The nanobody covered a face of 2-hydroxy-3-oxopropionate reductase from Paenibacillus where a helix lies beside beta strands and their adjoining loops. This surface is largely nonpolar, with lysines, asparagines and a histidine among its polar groups. All structures and binding effects described here were computed, and none were measured.

Target sequence: MKKIGFIGLGTMGAPMASNLLKAGYQVTVYNRTASKCNPLVEEGASQANTPKEAAAGQDTVITMVSNDDSIRSVFYGTDGLQESLQSGMTVIDCSTISPDLVKELAISIQAVGAKFLDAPVTGSKPAAVDGTLVFMVGGEAAVIKAQSDLFETLGKKVLPMGPNGSGAVAKLAHNTVVGINNIALAEASP

Starting nanobody, the initial lead: QVQLVESGGGLVQAGGSLRLSCAASGSNFIALYVGWYRQAPGKERELVAAISILGVIEYADSVKGRFTISRDNAKNTVYLQMNSLKPEDTAVYYCNFDVVDPSRGDGSIYDYWGKGTPVTVSS

The two are predicted to dock like this:
Amino acid sequence: MKKIGFIGLGTMGAPMASNLLKAGYQVTVYNRTASKCNPLVEEGASQANTPKEAAAGQDTVITMVSNDDSIRSVFYGTDGLQESLQSGMTVIDCSTISPDLVKELAISIQAVGAKFLDAPVTGSKPAAVDGTLVFMVGGEAAVIKAQSDLFETLGKKVLPMGPNGSGAVAKLAHNTVVGINNIALAEASP
Amino acid sequence: QVQLVESGGGLVQAGGSLRLSCAASGSNFIALYVGWYRQAPGKERELVAAISILGVIEYADSVKGRFTISRDNAKNTVYLQMNSLKPEDTAVYYCNFDVVDPSRGDGSIYDYWGKGTPVTVSS
């Protein structure tokens, strides 16, 4: 049974972690606000007290946090997940963060022989609950394929965008179009 | 809504060539991932070739070196140049666009499919 460390249990992360538990994955969860872990522990997750502990001994580590600062804290901070990375592990970051930070993470992760996917998502909380997210993924095709069961549990489609960083760039393009549309709708309203 | 119009299919002898086109229409959309899929009788639909918004291309192993995908962003059109055609390439070819569709208003990625264009390669 594949072991998953899941870091970040916000609006999107909590239902994603729940879907992994329902699919039979062995999930260890971490969140900065520890009480957010309680519902997932009730569903059968193990709880970690630090990102390092959440990542220790896992086959795959998933991060789903709010911004660049949160990723830096989770990854590089005291007892950060970087301290538990080993060859053979895969890190999948689903957060919306800058392409420059993604490229930096890729270098750090690959330096220890681990694999990395930048896999920001689109969809709302219902899509996260239903397991119908769309992933825009940067990384090696073989690494994406090796995670097919995980992506099928969490979403309905994986869009390979190119090397690491390409997922983050695709997410920026997506957000730009959404922003333009919202401005146009506001201007048309009386 | 995004609408897809395919063209360029038909009957061709083995060793011949065809060029498929798929034009997408709609206002203010971005196509994040665009591809050609095919479905032979009694088989599941399979990826033939795809190109991402960043220009990264994937091909099915069975068509590498014979098919070339390209896109023209100004025309919102994707092309599939099919050379050295074989009878096993006979299928209905569908284009697929995964887009951010502003007419939906929710920021989701939607996939749109063409109606398909038949390709028959005779021996």

Residues are numbered sequentially along each chain, without an antibody numbering scheme. Mutations were always in the binder, and each variant was built on and compared with the current lead.

S108N changed a CDR3 serine that grazed the target's Thr122 and His174. Engineered into the current lead, the mutation was predicted to preserve binding, and it was not kept. Asn108 only brushed Thr122 and Gly123, so this position probably contributed little with either small polar residue.

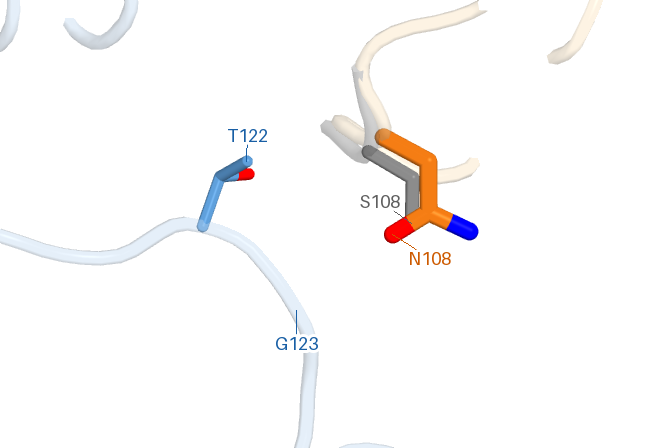
S108N beside target Thr122 and Gly123, with the old side chain gray, the new one orange and target residues blue. Each close-up shows one of several predicted models, with close polar atoms joined by dashes; the description keeps to bonds found in a majority of the models.

I53L altered a CDR2 residue in faint contact with the target's Met161. It was binding-neutral in the prediction and was set aside. Leu53 lightly touched Ala173 instead, while binder Pro102 gained packing on Val177 and binder Asn96 lost its hydrogen bond to Lys157. The two similar hydrophobic side chains seemed interchangeable here.

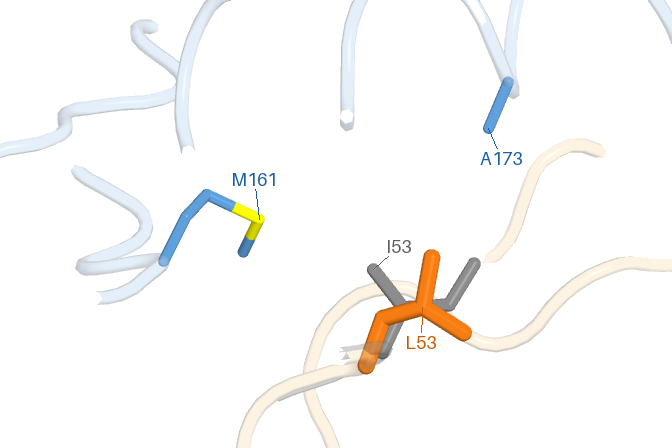
I53L with target Met161 and Ala173.

V56R+P102V replaced a CDR2 valine resting on the target's Gly162 and a CDR3 proline resting on Asn181. Predicted affinity stayed flat, and neither mutation was retained. Arg56 hydrogen-bonded to the Gly139 backbone and lay against Ala141, Pro160, Met161 and Gly162, while Val102 still met Asn181. The cost of immobilizing a flexible arginine may have offset its wider reach, though it was never tried alone.

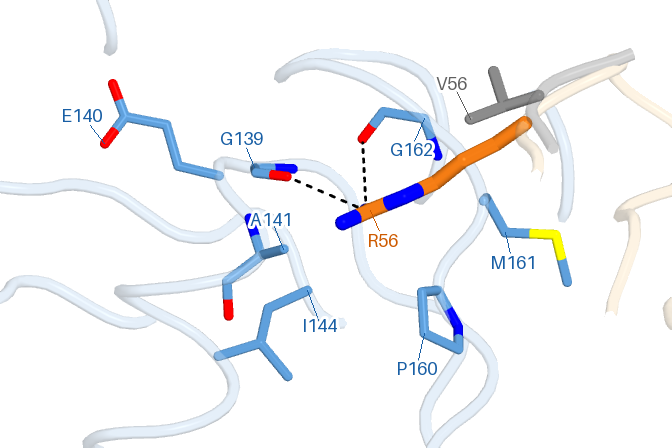
V56R with target Gly139, Glu140, Ala141, Ile144, Pro160, Met161 and Gly162.

Y33V exchanged the CDR1 tyrosine that lay across the target's Leu159 and Pro160. The mutation loosened predicted binding and was dropped. The variant could not be placed reliably on the target. Valine was probably too short to cover the nonpolar patch as the aromatic ring had.

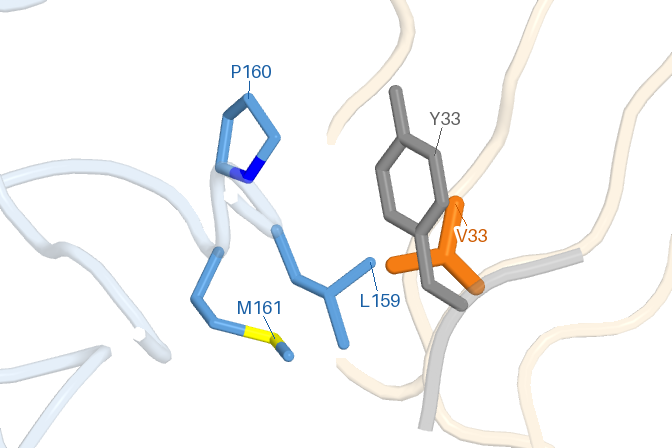
Y33V with target Leu159, Pro160 and Met161.

V100L lengthened a CDR3 side chain nestled against His174 and Val177 of the target helix. It was a loss for modelled binding, so valine stayed. No trustworthy binding geometry emerged. Leucine may have crowded the helix, or the loop may have depended on valine's beta-branched shape.

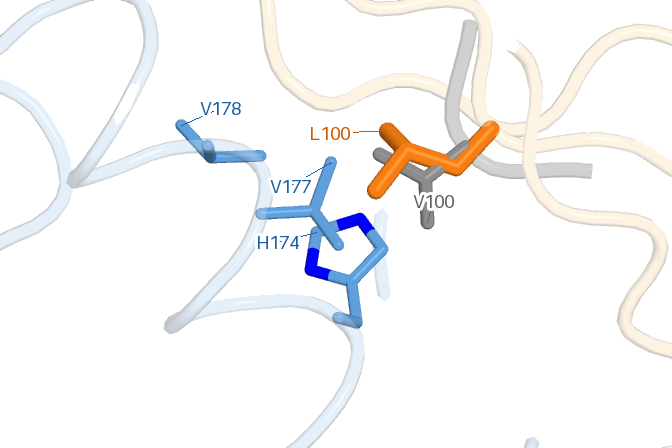
V100L with target His174, Val177 and Val178.

D111H replaced a CDR3 aspartate that only skirted the target's Lys157. Predicted affinity went down, and the mutation was discarded. The placement of this variant was uncertain. Such a faint contact hardly explained the loss, although a negative charge near Lys156 and Lys157 could have helped at a distance.

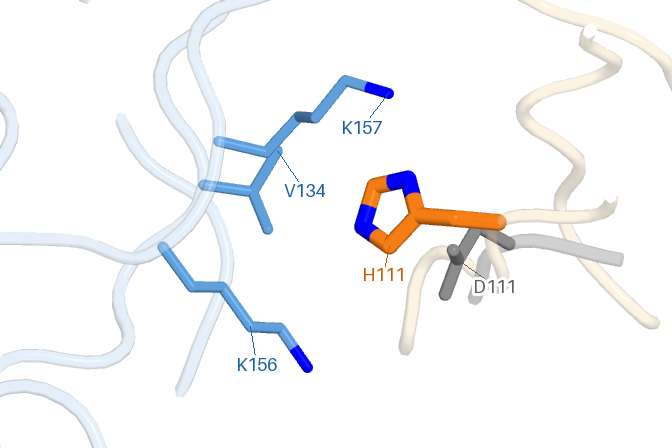
D111H with target Val134, Lys156 and Lys157.

I53K put a lysine in place of the isoleucine that brushed the target's Met161. In the current lead, it was expected to loosen binding and was not adopted. The modelled complex was too uncertain to interpret. Since leucine had been tolerated, the likely problem was a charge in nonpolar surroundings.

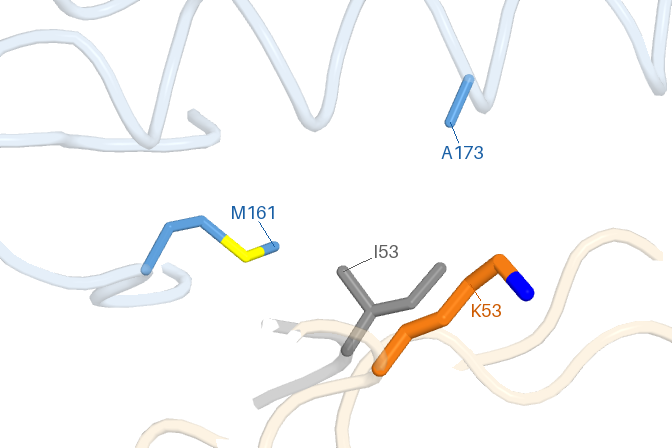
I53K with target Met161 and Ala173.

P102A removed the proline ring that sat against the target's Asn181. It was computed to be binding-neutral, and the starting design remained the lead. Unlike proline, alanine has a backbone NH, and the Ala102 backbone hydrogen-bonded to Asn181. That bond may simply have compensated for the lost packing.

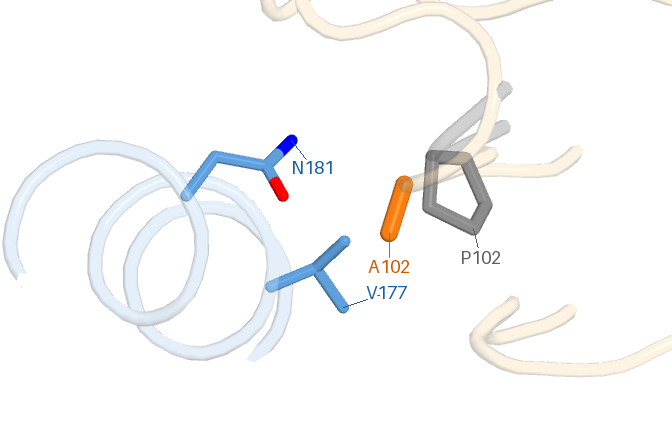
P102A with target Val177 and Asn181.

L32I+P102L changed a CDR1 leucine that grazed the target's Met136, Met161 and Ala170, along with the proline on Asn181. Predicted affinity went up, and this variant became the current lead. Leu102 both packed on Asn181 and made a backbone hydrogen bond to it, while Ile32 only skimmed Met136, Leu159 and Met161. Binder Val100 lost its packing on His174, and binder Ile109 its packing on Met136. The fuller engagement of Asn181 was a plausible cause, but this variant could not separate the two mutations.

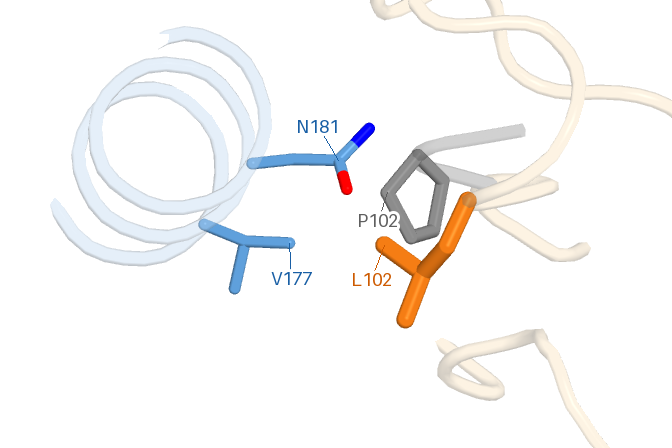
P102L with target Val177 and Asn181.

L102A trimmed the leucine that packed on and hydrogen-bonded to the target's Asn181. With Ile32 still present, the mutation loosened modelled binding, so leucine was retained. Ala102 touched Asn181 but lacked the hydrogen bond. This suggested that Leu102 itself contributed, perhaps because its larger side chain steadied the loop against the helix.

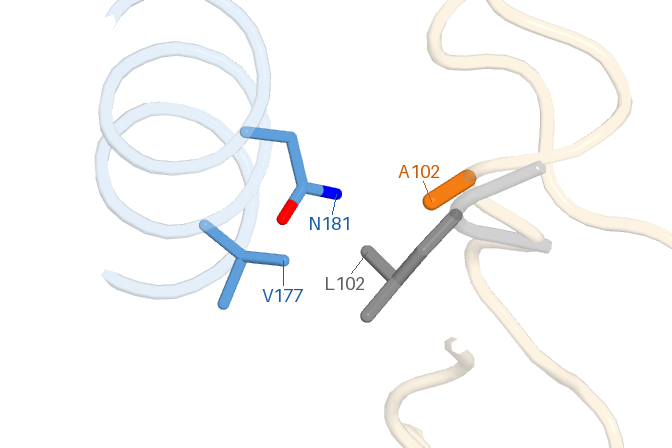
L102A with target Val177 and Asn181.

S52R replaced a CDR2 serine tucked against the target's Met161. It was a large loss for predicted binding and was rejected. No dependable arrangement of the complex was found. A long, charged side chain probably could not fit where the loop ran so close to the target.

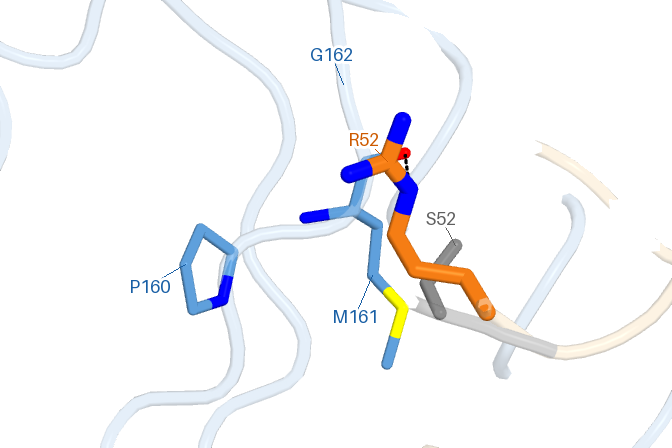
S52R with target Pro160, Met161 and Gly162.

I30F swapped the CDR1 isoleucine on the target's Val177 for an aromatic residue. Computed affinity rose, and the mutation joined the current lead. Phe30 rested on the same valine, so no new partner explained the gain. The broader ring may have covered this nonpolar spot more completely.

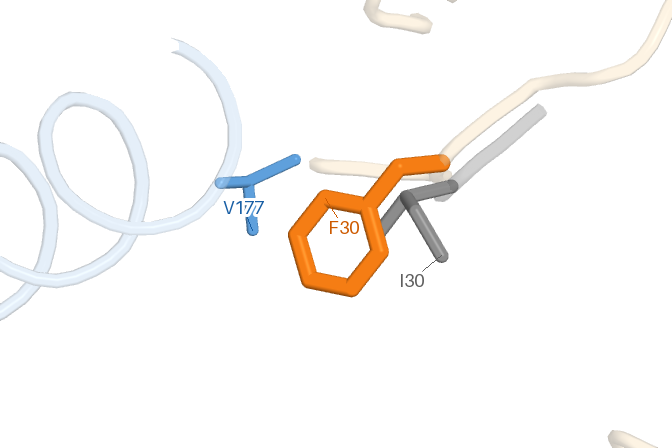
I30F with target Val177.

L102H+I109R replaced two CDR3 residues: the leucine on the target's Asn181 and an isoleucine seated among Thr122, Val134 and His174. Together they were predicted to loosen binding sharply, and both were discarded. The variant had no convincing position on the target. Burying arginine at the isoleucine's site could have been costly, as could losing the leucine, but their effects were not separated.

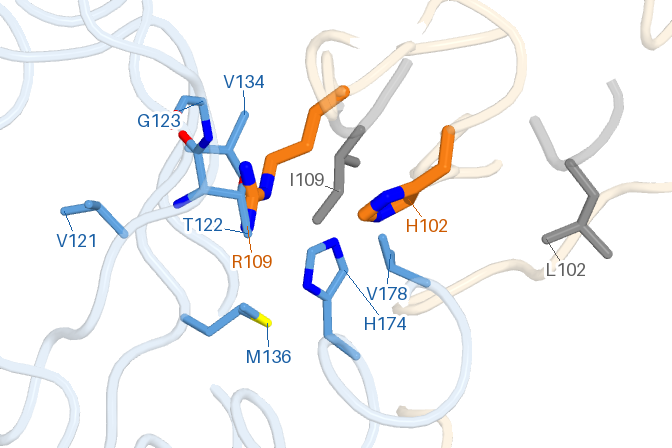
L102H+I109R laid onto the earlier design's pose, with target Val121, Thr122, Gly123, Val134, Met136, His174 and Val178.

S52N placed an amide where the serine had packed on the target's Met161. It was a gain for predicted binding and was carried forward. Asn52 kept that packing and hydrogen-bonded to the backbone of Pro160 and Met161. Binder Ile53 settled onto Met161, while binder Val56 left Met161 and Gly162. Asparagine was apparently long enough to engage the backbone without the bulk of arginine.

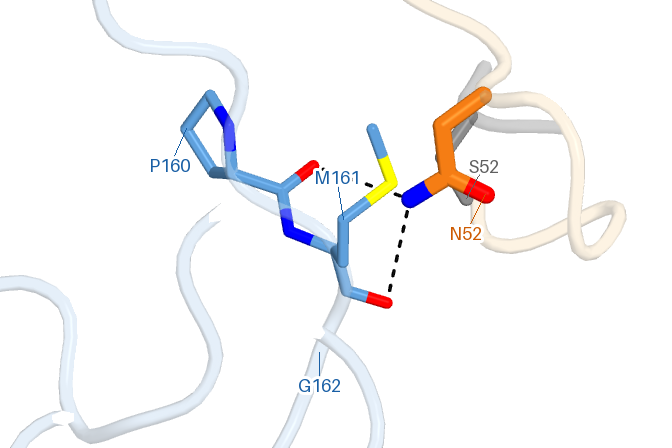
S52N with target Pro160, Met161 and Gly162.

F30P substituted proline for the phenylalanine covering the target's Val177. Predicted affinity fell, so phenylalanine stayed. Pro30 made no lasting contact, and binder Phe29 and Val100 packed on Val177 instead. In CDR2, Ile53 came away from Met161 and Ala170, and Leu54 from Ala170. Proline probably both removed useful surface and reshaped CDR1, disturbing the neighboring loop.

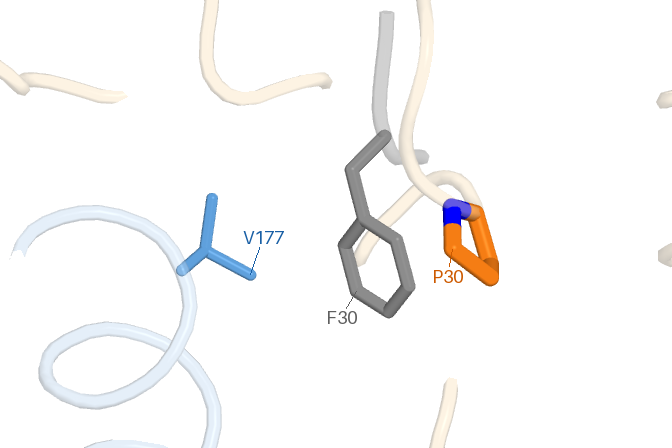
F30P with target Val177.

The best design overall carried I30F+L32I+S52N+P102L. It was predicted to bind far better than the starting nanobody, and its interface was modelled with moderate confidence.

Final sequence: QVQLVESGGGLVQAGGSLRLSCAASGSNFFAIYVGWYRQAPGKERELVAAINILGVIEYADSVKGRFTISRDNAKNTVYLQMNSLKPEDTAVYYCNFDVVDLSRGDGSIYDYWGKGTPVTVSS

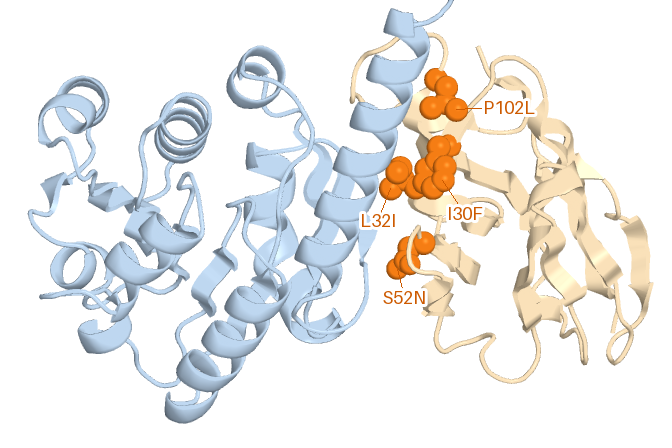
The whole final complex, with the target pale blue, the binder pale orange and side chains that differ from the start as orange spheres.

Against this target, the predictions favored nonpolar coverage of the helix and strands, supported by short polar links. On the helix, that meant an aromatic ring at binder position 30 over Val177, a compact valine at 100, and leucine at 102 for both packing and a backbone hydrogen bond at Asn181. Aliphatic Ile53 and Leu54 covered the stretch from Ser166 to Ala173. On the strands, Tyr33 lay over Leu159 and Pro160, and Ile109 sat among Thr122, Val134 and His174.

The favored polar links were binder Asn52 to the backbone of Pro160 and Met161, the Gly107 backbone to His174, and Asn96 and Asp98 to Lys157, the aspartate through a salt bridge. Nearby Asp111 also appeared worth keeping. The predictions disfavored long, positively charged side chains at 52 and 53, and possibly 109, as well as valine at 33, alanine in place of Leu102, leucine at 100 and proline at 30.